# Fitting an antibody to a helical face of acyl carrier protein

This site on a Paenibacillus acyl carrier protein poses a problem of mixed chemistry. A helix exposes methionine, valine and isoleucine side chains among acidic and basic residues, with loops alongside. A binder has to cover the nonpolar surface without burying the neighbouring polar groups unpaired.

Target sequence: MDPSQQIRELIIEVTKLEQDTPFSPDLPLSELGLHSMRVVELIVKLETAFDIEISDDVTVEDFQTLQHIISLVEGILNE

Starting antibody Fv: VH: EVQLVESGGGLVQPGGSLRLSCAASEFNFDRSIMSWVRQAPGKGLEWVSVIINKRMSAYADSVKGRFTISRDNSKNTLYLQMNSLRAEDTGVYYCAREDSGRFDYWGQGTLVTVSS VL: DIQMTQSPSSLSASVGDRVTITCQASQDIYNDLNWYQQKPGKAPKLLIFDGSTLRTGVPSRFSASGSGTDFTFTISSLQPEDIATYYCHQSHSLGQTFGQGTRLEIK

A model of the two together, with the target as the first chain:
Amino acid sequence: MDPSQQIRELIIEVTKLEQDTPFSPDLPLSELGLHSMRVVELIVKLETAFDIEISDDVTVEDFQTLQHIISLVEGILNE
Amino acid sequence: EVQLVESGGGLVQPGGSLRLSCAASEFNFDRSIMSWVRQAPGKGLEWVSVIINKRMSAYADSVKGRFTISRDNSKNTLYLQMNSLRAEDTGVYYCAREDSGRFDYWGQGTLVTVSS
Amino acid sequence: DIQMTQSPSSLSASVGDRVTITCQASQDIYNDLNWYQQKPGKAPKLLIFDGSTLRTGVPSRFSASGSGTDFTFTISSLQPEDIATYYCHQSHSLGQTFGQGTRLEIK
């Protein structure tokens, strides 16, 4: 399974960008407007999309880039 | 379609307590962000509290330490426990579903009156 | 908290008039701004979200624009059923806030 495309689509949705907006997996998501309440919305959407619970020990760094979020989600899915 | 029905409002003396309920149906309540929004008579809307998931919630400064938002996903019910009530807490209390930063569905409201 | 300053507090206009309501945020909120209509005795209804997007089923005479700190809501041709109070709402921060509302009346 490759969650990276699904996570990318969720990021685009919560940052209110046009569908299929390209961005590097290493781009700081704060440059796309991912902050504050949008991170909260993304957490809820990730939990729903992957049927997971994101723990309360996640940090701002876990949501810094697409690659960090992929690693977080894949880490939970492999538990 | 989406339905939200508040209950538990009433007349209470200052310093008293009430618990409001919001029965939800026709959507995935378990995965939804839910809020309470209140309105004093003749006044504007004031956000009160949000529950994001089972661990994350937030409150307006005016109610912190006195109100507790909670949910029972097995009953599709949102709660607001209101303690140490003050006259300024008088108003209609709405539950609302949030989707992507907006309140897309609202209940009819339940009236809370805090008066001697 | 992010403060939302809504203007005017009340407005009286004739059927067919163009009506404009403004909202100013105390900090940059991007397009995290929504508009609600509330008729007396009723719950608010969402009309416009993400700064400018009409909710499905909302008449096209309603529109809105803005991003950052300055937002405008417009009714292009006021109808009798548009008598209501209108609120802006920021959903940028976890502590969400509303403007104080604009009560709209027909002359």

All structures and changes in binding here are computed, not measured. Each design edits the template, meaning the best design so far. Antibody residues are marked VH or VL and numbered sequentially along each chain; unmarked residues belong to the target.

## Design 1

With VH R31I + VH S100K, predicted affinity falls, so the starting antibody remains the template. VH Arg31 pairs with Asp51 and rests on Thr48, whereas isoleucine only grazes Val44 and Thr48. VH Lys100 brings positive charge near Lys16, which loses its salt bridge to VL Asp32. Either disturbance could be responsible.

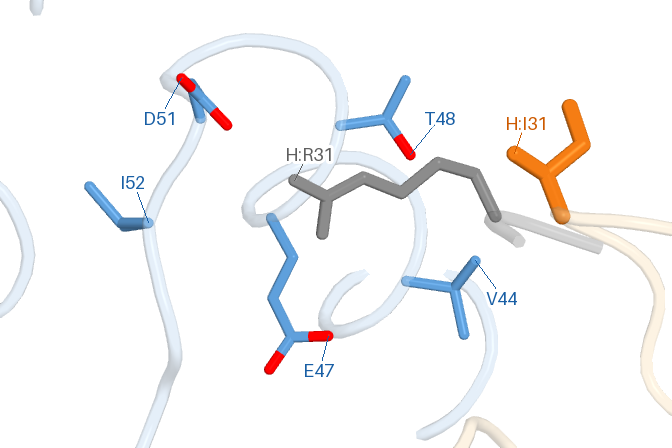
VH R31I near Thr48 and Asp51, with the old side chain gray, the new one orange and target residues blue. Each close-up shows one of several predicted models, with close polar atoms joined by dashes; the description keeps to bonds found in a majority of the models.

## Design 2

VH R55T + VL S91A raises predicted affinity and becomes the template. VH Arg55 hydrogen-bonds to the Ile54 backbone; threonine bonds to the Asp56 backbone instead, while VH Asn53 takes over at Ile54 and settles against Glu47. VL residue 91 merely brushes Met37 either way, so the rearrangement in CDR-H2 is the likelier cause.

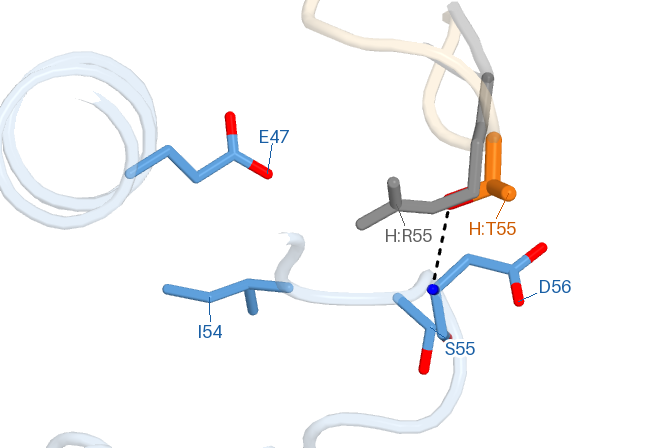
VH R55T beside Ile54, Ser55 and Asp56.

## Design 3

VH I33Y + VH N53F makes predicted affinity fall sharply and is dropped. In the template, VH Ile33 lies against Val44, and VH Asn53 hydrogen-bonds to Glu47 and the Ile54 backbone. The variant cannot be placed reliably, so its contacts are unknown. Phenylalanine cannot make those side-chain bonds, however, and two rings may crowd the helix.

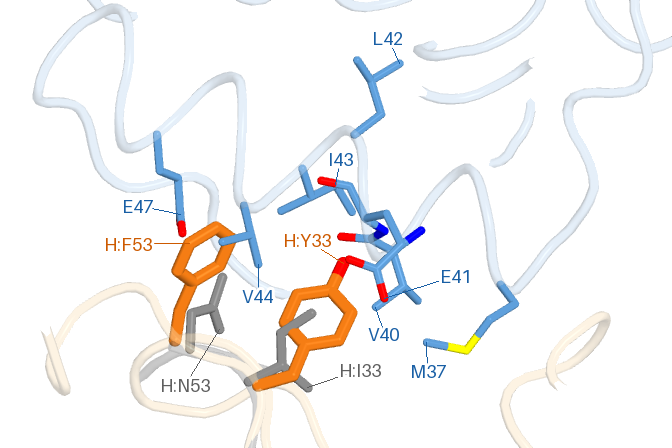
VH I33Y + VH N53F laid onto the template's pose, near Val40, Val44 and Glu47.

## Design 4

For VL H92Y + VL L94V, predicted affinity rises, and both edits carry forward. VL Tyr92 keeps the contact with His35 and adds a main-chain hydrogen bond with the Met37 backbone. VL Val94 meets Met37, where leucine met Val40. Together they may seat CDR-L3 better at the start of the helix.

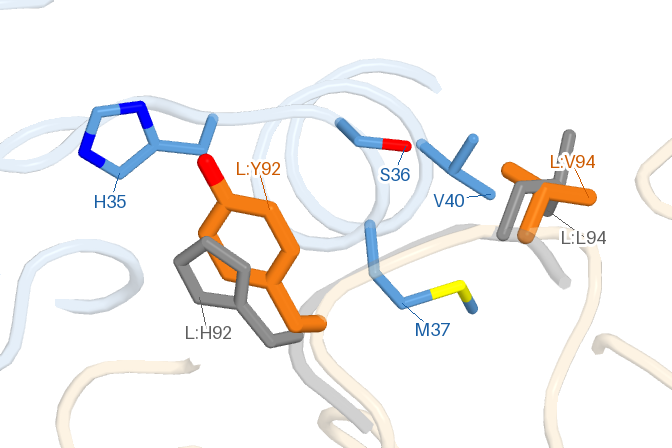
VL H92Y + VL L94V with His35, Ser36, Met37 and Val40.

## Design 5

VH I52V + VH A58Y leaves predicted affinity about the same, and the template stands. Valine covers Val40 as isoleucine does, while VH Tyr58 only just reaches it. VH Lys54 stops packing against Glu53. Little seems to be gained or lost overall.

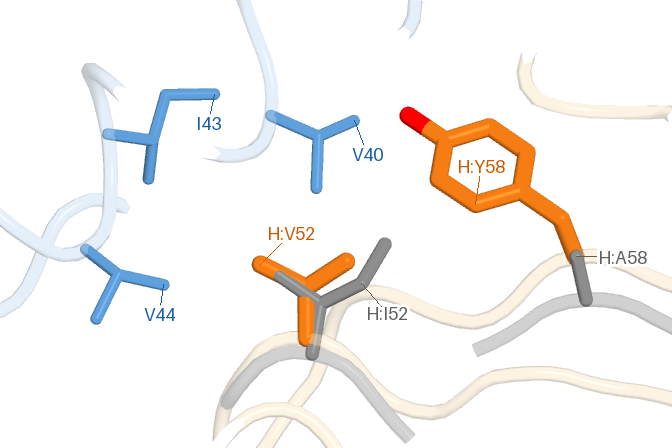
VH I52V + VH A58Y near Val40, Ile43 and Val44.

## Design 6

With VH M56I + VH E98L + VH S100D, predicted affinity rises, giving a new template. VH Ile56 keeps methionine's contacts with Ile43 and the loop from Ile54 to Asp56. VH Leu98 offers Met37 a nonpolar partner in place of a carboxylate. VH Asp100 retains the backbone bond to Glu41 and pairs with Lys16, which VL Asp32 releases. VH Ile33 and VH Ile52 also cover more of the helix. Better matching of both polarity and charge is plausible, though no edit is isolated.

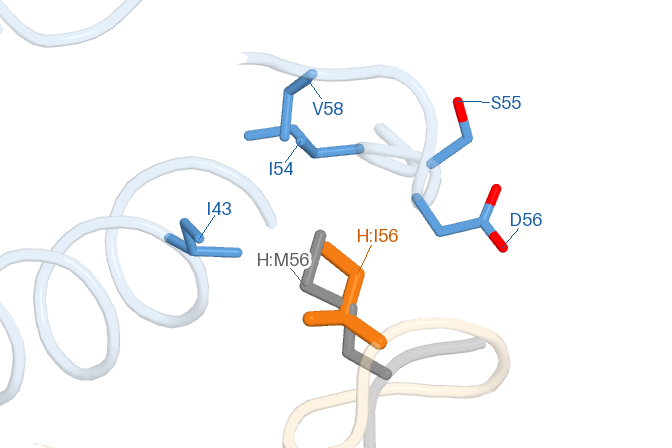
VH M56I against Ile43, Ile54, Ser55 and Asp56.

## Design 7

VH I33N + VH I52W brings a large fall in predicted affinity and is discarded. VH Ile33 spans Val40, Glu41 and Val44, but asparagine makes no lasting contact. VH Trp52 keeps Val40 and trades Ile43 for Val44, while VH Asn53 loses its bond to Ile54 and VH Arg31 its bridge to Asp51. Lost packing and added bulk probably unseat the heavy chain.

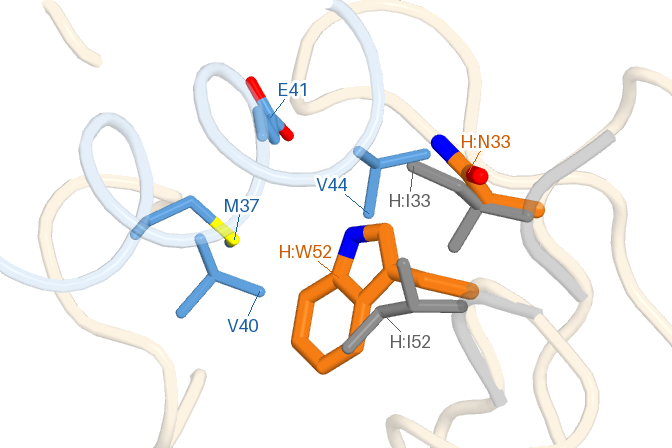
VH I33N + VH I52W near Val40, Glu41 and Val44, with the template laid onto the new pose.

## Design 8

After VH I33L + VH G101K + VL S93Q, predicted affinity falls steeply, and the template stays. VH Gly101 bonds to Glu41 through its backbone. Lysine forms a salt bridge there but also approaches Lys16 and Arg38, where repulsion may outweigh the gain. VH Leu33 loses Glu41, and both VH Ile52 and VH Ile56 lose Ile43. VL residue 93 remains peripheral.

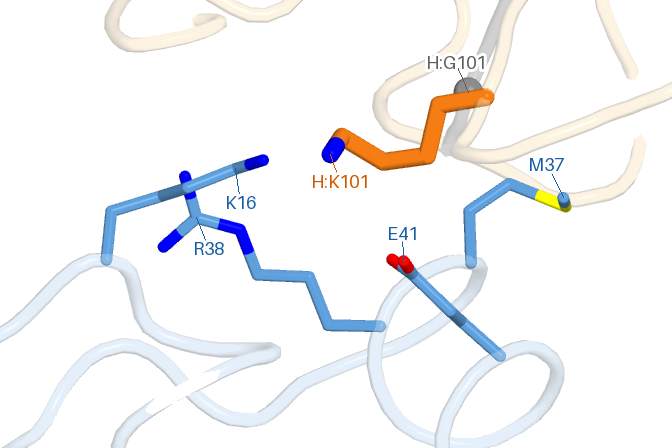
VH G101K among Lys16, Met37, Arg38 and Glu41.

## Design 9

VH D30S + VH I56M hardly moves predicted affinity and is not kept. VH residue 30 has no stable contact in either form, and methionine touches the same residues as VH Ile56. This reversion suggests that the gain in design 6 comes mainly from its CDR-H3 edits.

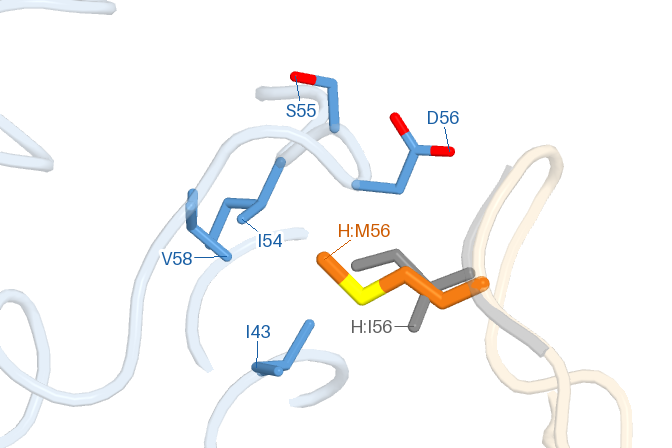
VH I56M beside Ile43, Ile54, Ser55 and Asp56.

## Design 10

With VH D99Y + VL D32A, predicted affinity holds level, leaving the template in place. VH Asp99 no longer sets a negative charge beside Glu41, but VL Asp32's salt bridge to Arg38 and hydrogen bond to His35 also disappear. Neither replacement engages the target. The effects may cancel, or both may be small.

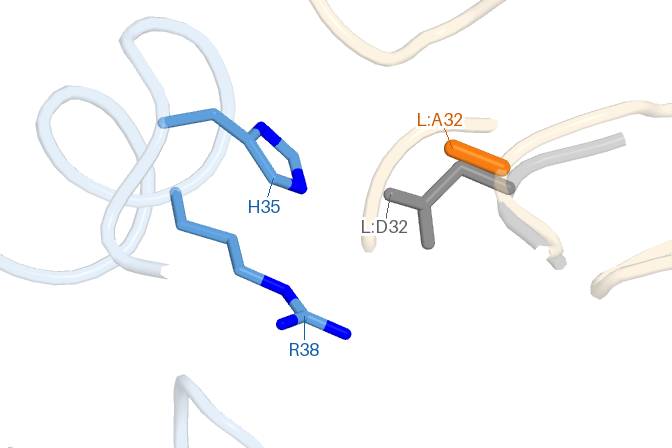
VL D32A near His35 and Arg38.

## Design 11

VH N53H + VH D100Y causes a steep fall in predicted affinity and is set aside. VH His53 still bonds to Glu47 but loses asparagine's packing there and its bond to Ile54. VH Tyr100 reaches Glu13 and Lys45 at the expense of the Lys16 salt bridge. Packing on Val40 and Ile43 also thins, and the new polar contacts apparently cannot compensate.

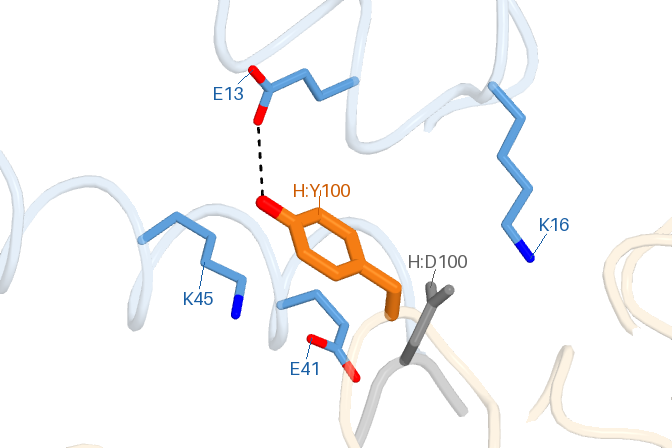
VH D100Y with Glu13, Lys16, Glu41 and Lys45.

## Design 12

For VH L98Y + VH D99W + VL A91P, predicted affinity falls, and none is retained. VH Tyr98 keeps Met37 and hydrogen-bonds to Glu41, but VH Asp100 loses its backbone bond to that glutamate. VH Trp99 finds no partner, VL Pro91 only grazes Met37, and VL Gln96 leaves it. The rings may distort the fit around Met37 and Glu41.

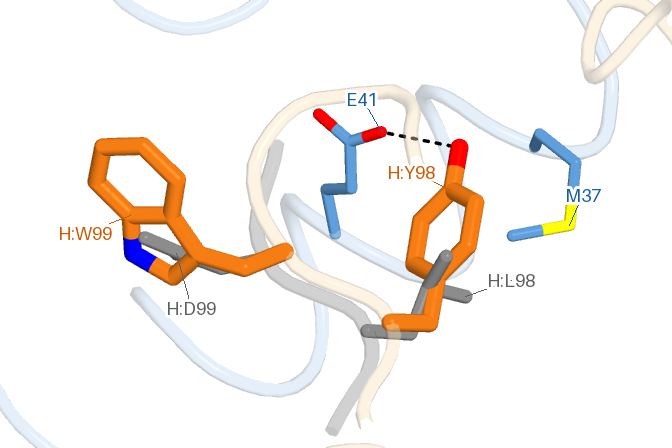
VH L98Y + VH D99W near Met37 and Glu41.

## Design 13

VH K54H + VH L98Y + VL V94P sends predicted affinity far down, so the template is unchanged. Histidine gives up VH Lys54's salt bridge to Glu53, and VH Tyr98 again presses on Glu41 as well as Met37. Proline, which has no amide hydrogen, loses VL Val94's backbone bond to Ser36, along with its Val40 contact. Any of these could contribute.

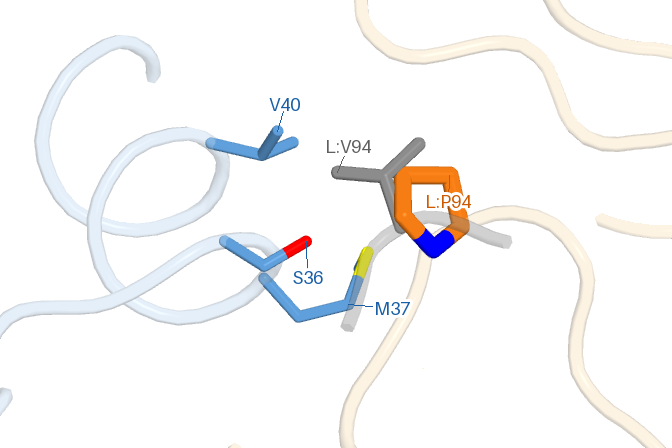
VL V94P beside Ser36, Met37 and Val40.

## Design 14

VH I52V + VH A58Y returns, and this time predicted affinity rises and the pair is kept. VH Val52 preserves the contacts with Val40 and Ile43, while VH Tyr58 now lies against Val40, which alanine does not reach. The template differs from that of design 5 only by the edits of design 6, which may position the helix to receive the ring.

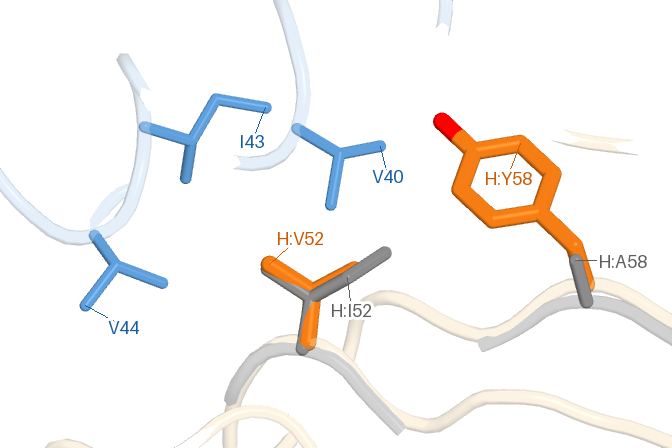
VH I52V + VH A58Y with Val40, Ile43 and Val44.

## Design 15

VL N31E + VL S52T makes no clear difference to predicted affinity and is left behind. Neither position holds a steady contact with the target, before or after.

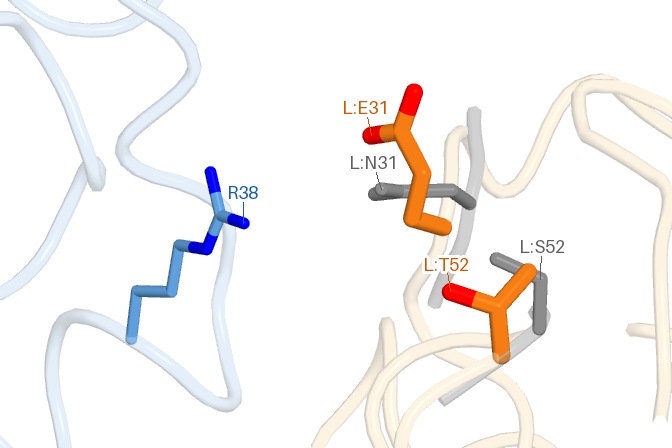
VL N31E + VL S52T shown with Arg38.

## Design 16

With VH N28D + VL D32A + VL G95L, predicted affinity rises, and all three enter the template. VL Ala32 gives up the Arg38 salt bridge and only brushes His35, while VL Tyr92 now bonds to His35 through its backbone. The other two positions make no stable contact in either form. The contacts do not explain this gain.

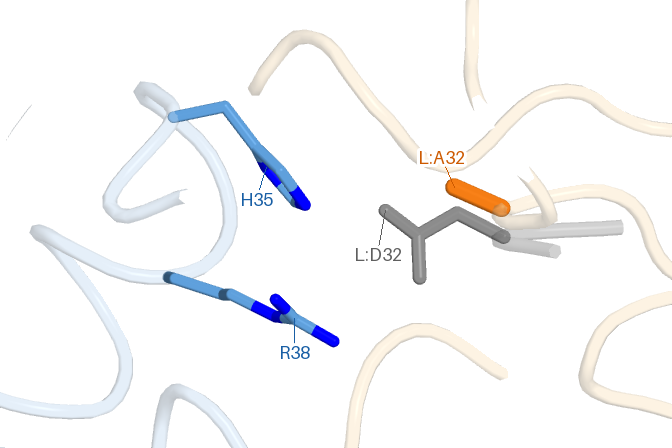
VL D32A beside His35 and Arg38.

## Design 17

VH I56W + VH D99K + VL A91Y produces a large fall in predicted affinity and is not adopted. VH Trp56 reaches Val58 and bonds to the loop backbone, VL Tyr91 packs against His35 and Met37, and VH Lys99 has no partner. Meanwhile, VH Val52 loses Ile43, VH Asp100 loses Lys16, and VL Tyr92 loses its backbone bond with Met37. The larger side chains seem to displace more useful contacts than they make.

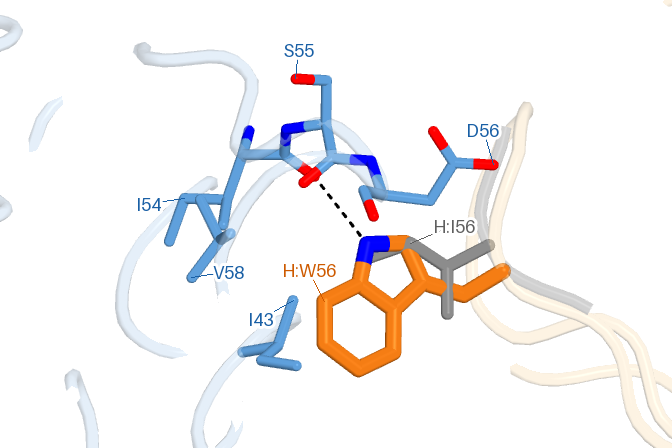
VH I56W among Ile43, Ile54, Ser55, Asp56 and Val58.

## What the target asks of a binder

Design 16 is the best overall, with predicted affinity far above the start. It combines the edits of designs 2, 4, 6, 14 and 16.

Final sequence: VH: EVQLVESGGGLVQPGGSLRLSCAASEFDFDRSIMSWVRQAPGKGLEWVSVIVNKTISYYADSVKGRFTISRDNSKNTLYLQMNSLRAEDTGVYYCARLDDGRFDYWGQGTLVTVSS VL: DIQMTQSPSSLSASVGDRVTITCQASQDIYNALNWYQQKPGKAPKLLIFDGSTLRTGVPSRFSASGSGTDFTFTISSLQPEDIATYYCHQAYSVLQTFGQGTRLEIK

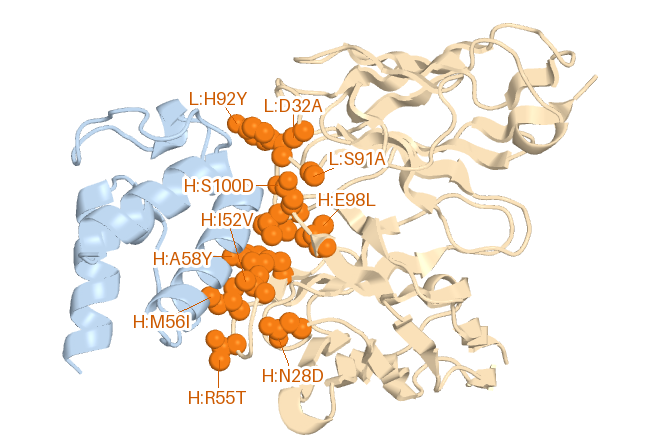
The final complex, with the target pale blue, the antibody pale orange and side chains that differ from the start as orange spheres.

The predictions favor medium-sized nonpolar side chains over the helix: VH Ile33 on Val40 and Val44, VH Val52 on Val40 and Ile43, isoleucine or methionine at VH 56 on Ile43 and the adjoining loop, and VH Leu98 on Met37. Tyrosine suits VL 92 against His35 and, given the surrounding edits, VH 58 against Val40.

Around that core they favor well-placed polar groups: VH Asn53 linking Glu47 to the Ile54 backbone, VH Lys54 paired with Glu53, and VH Asp100 with Lys16. Backbone bonds run from VH Asp100 and VH Gly101 to Glu41, from VL Tyr92 to Met37, and from VL Val94 to Ser36. The Arg38 salt bridge appears dispensable.

They disfavor designs that replace VH Ile33 or VH Asn53, add lysine to CDR-H3, put proline in CDR-L3, or place large rings at VH 52, 56 or 98. Those edits always come with others, so individual blame is uncertain, but a new contact repeatedly fails to raise predicted affinity when established ones are lost with it.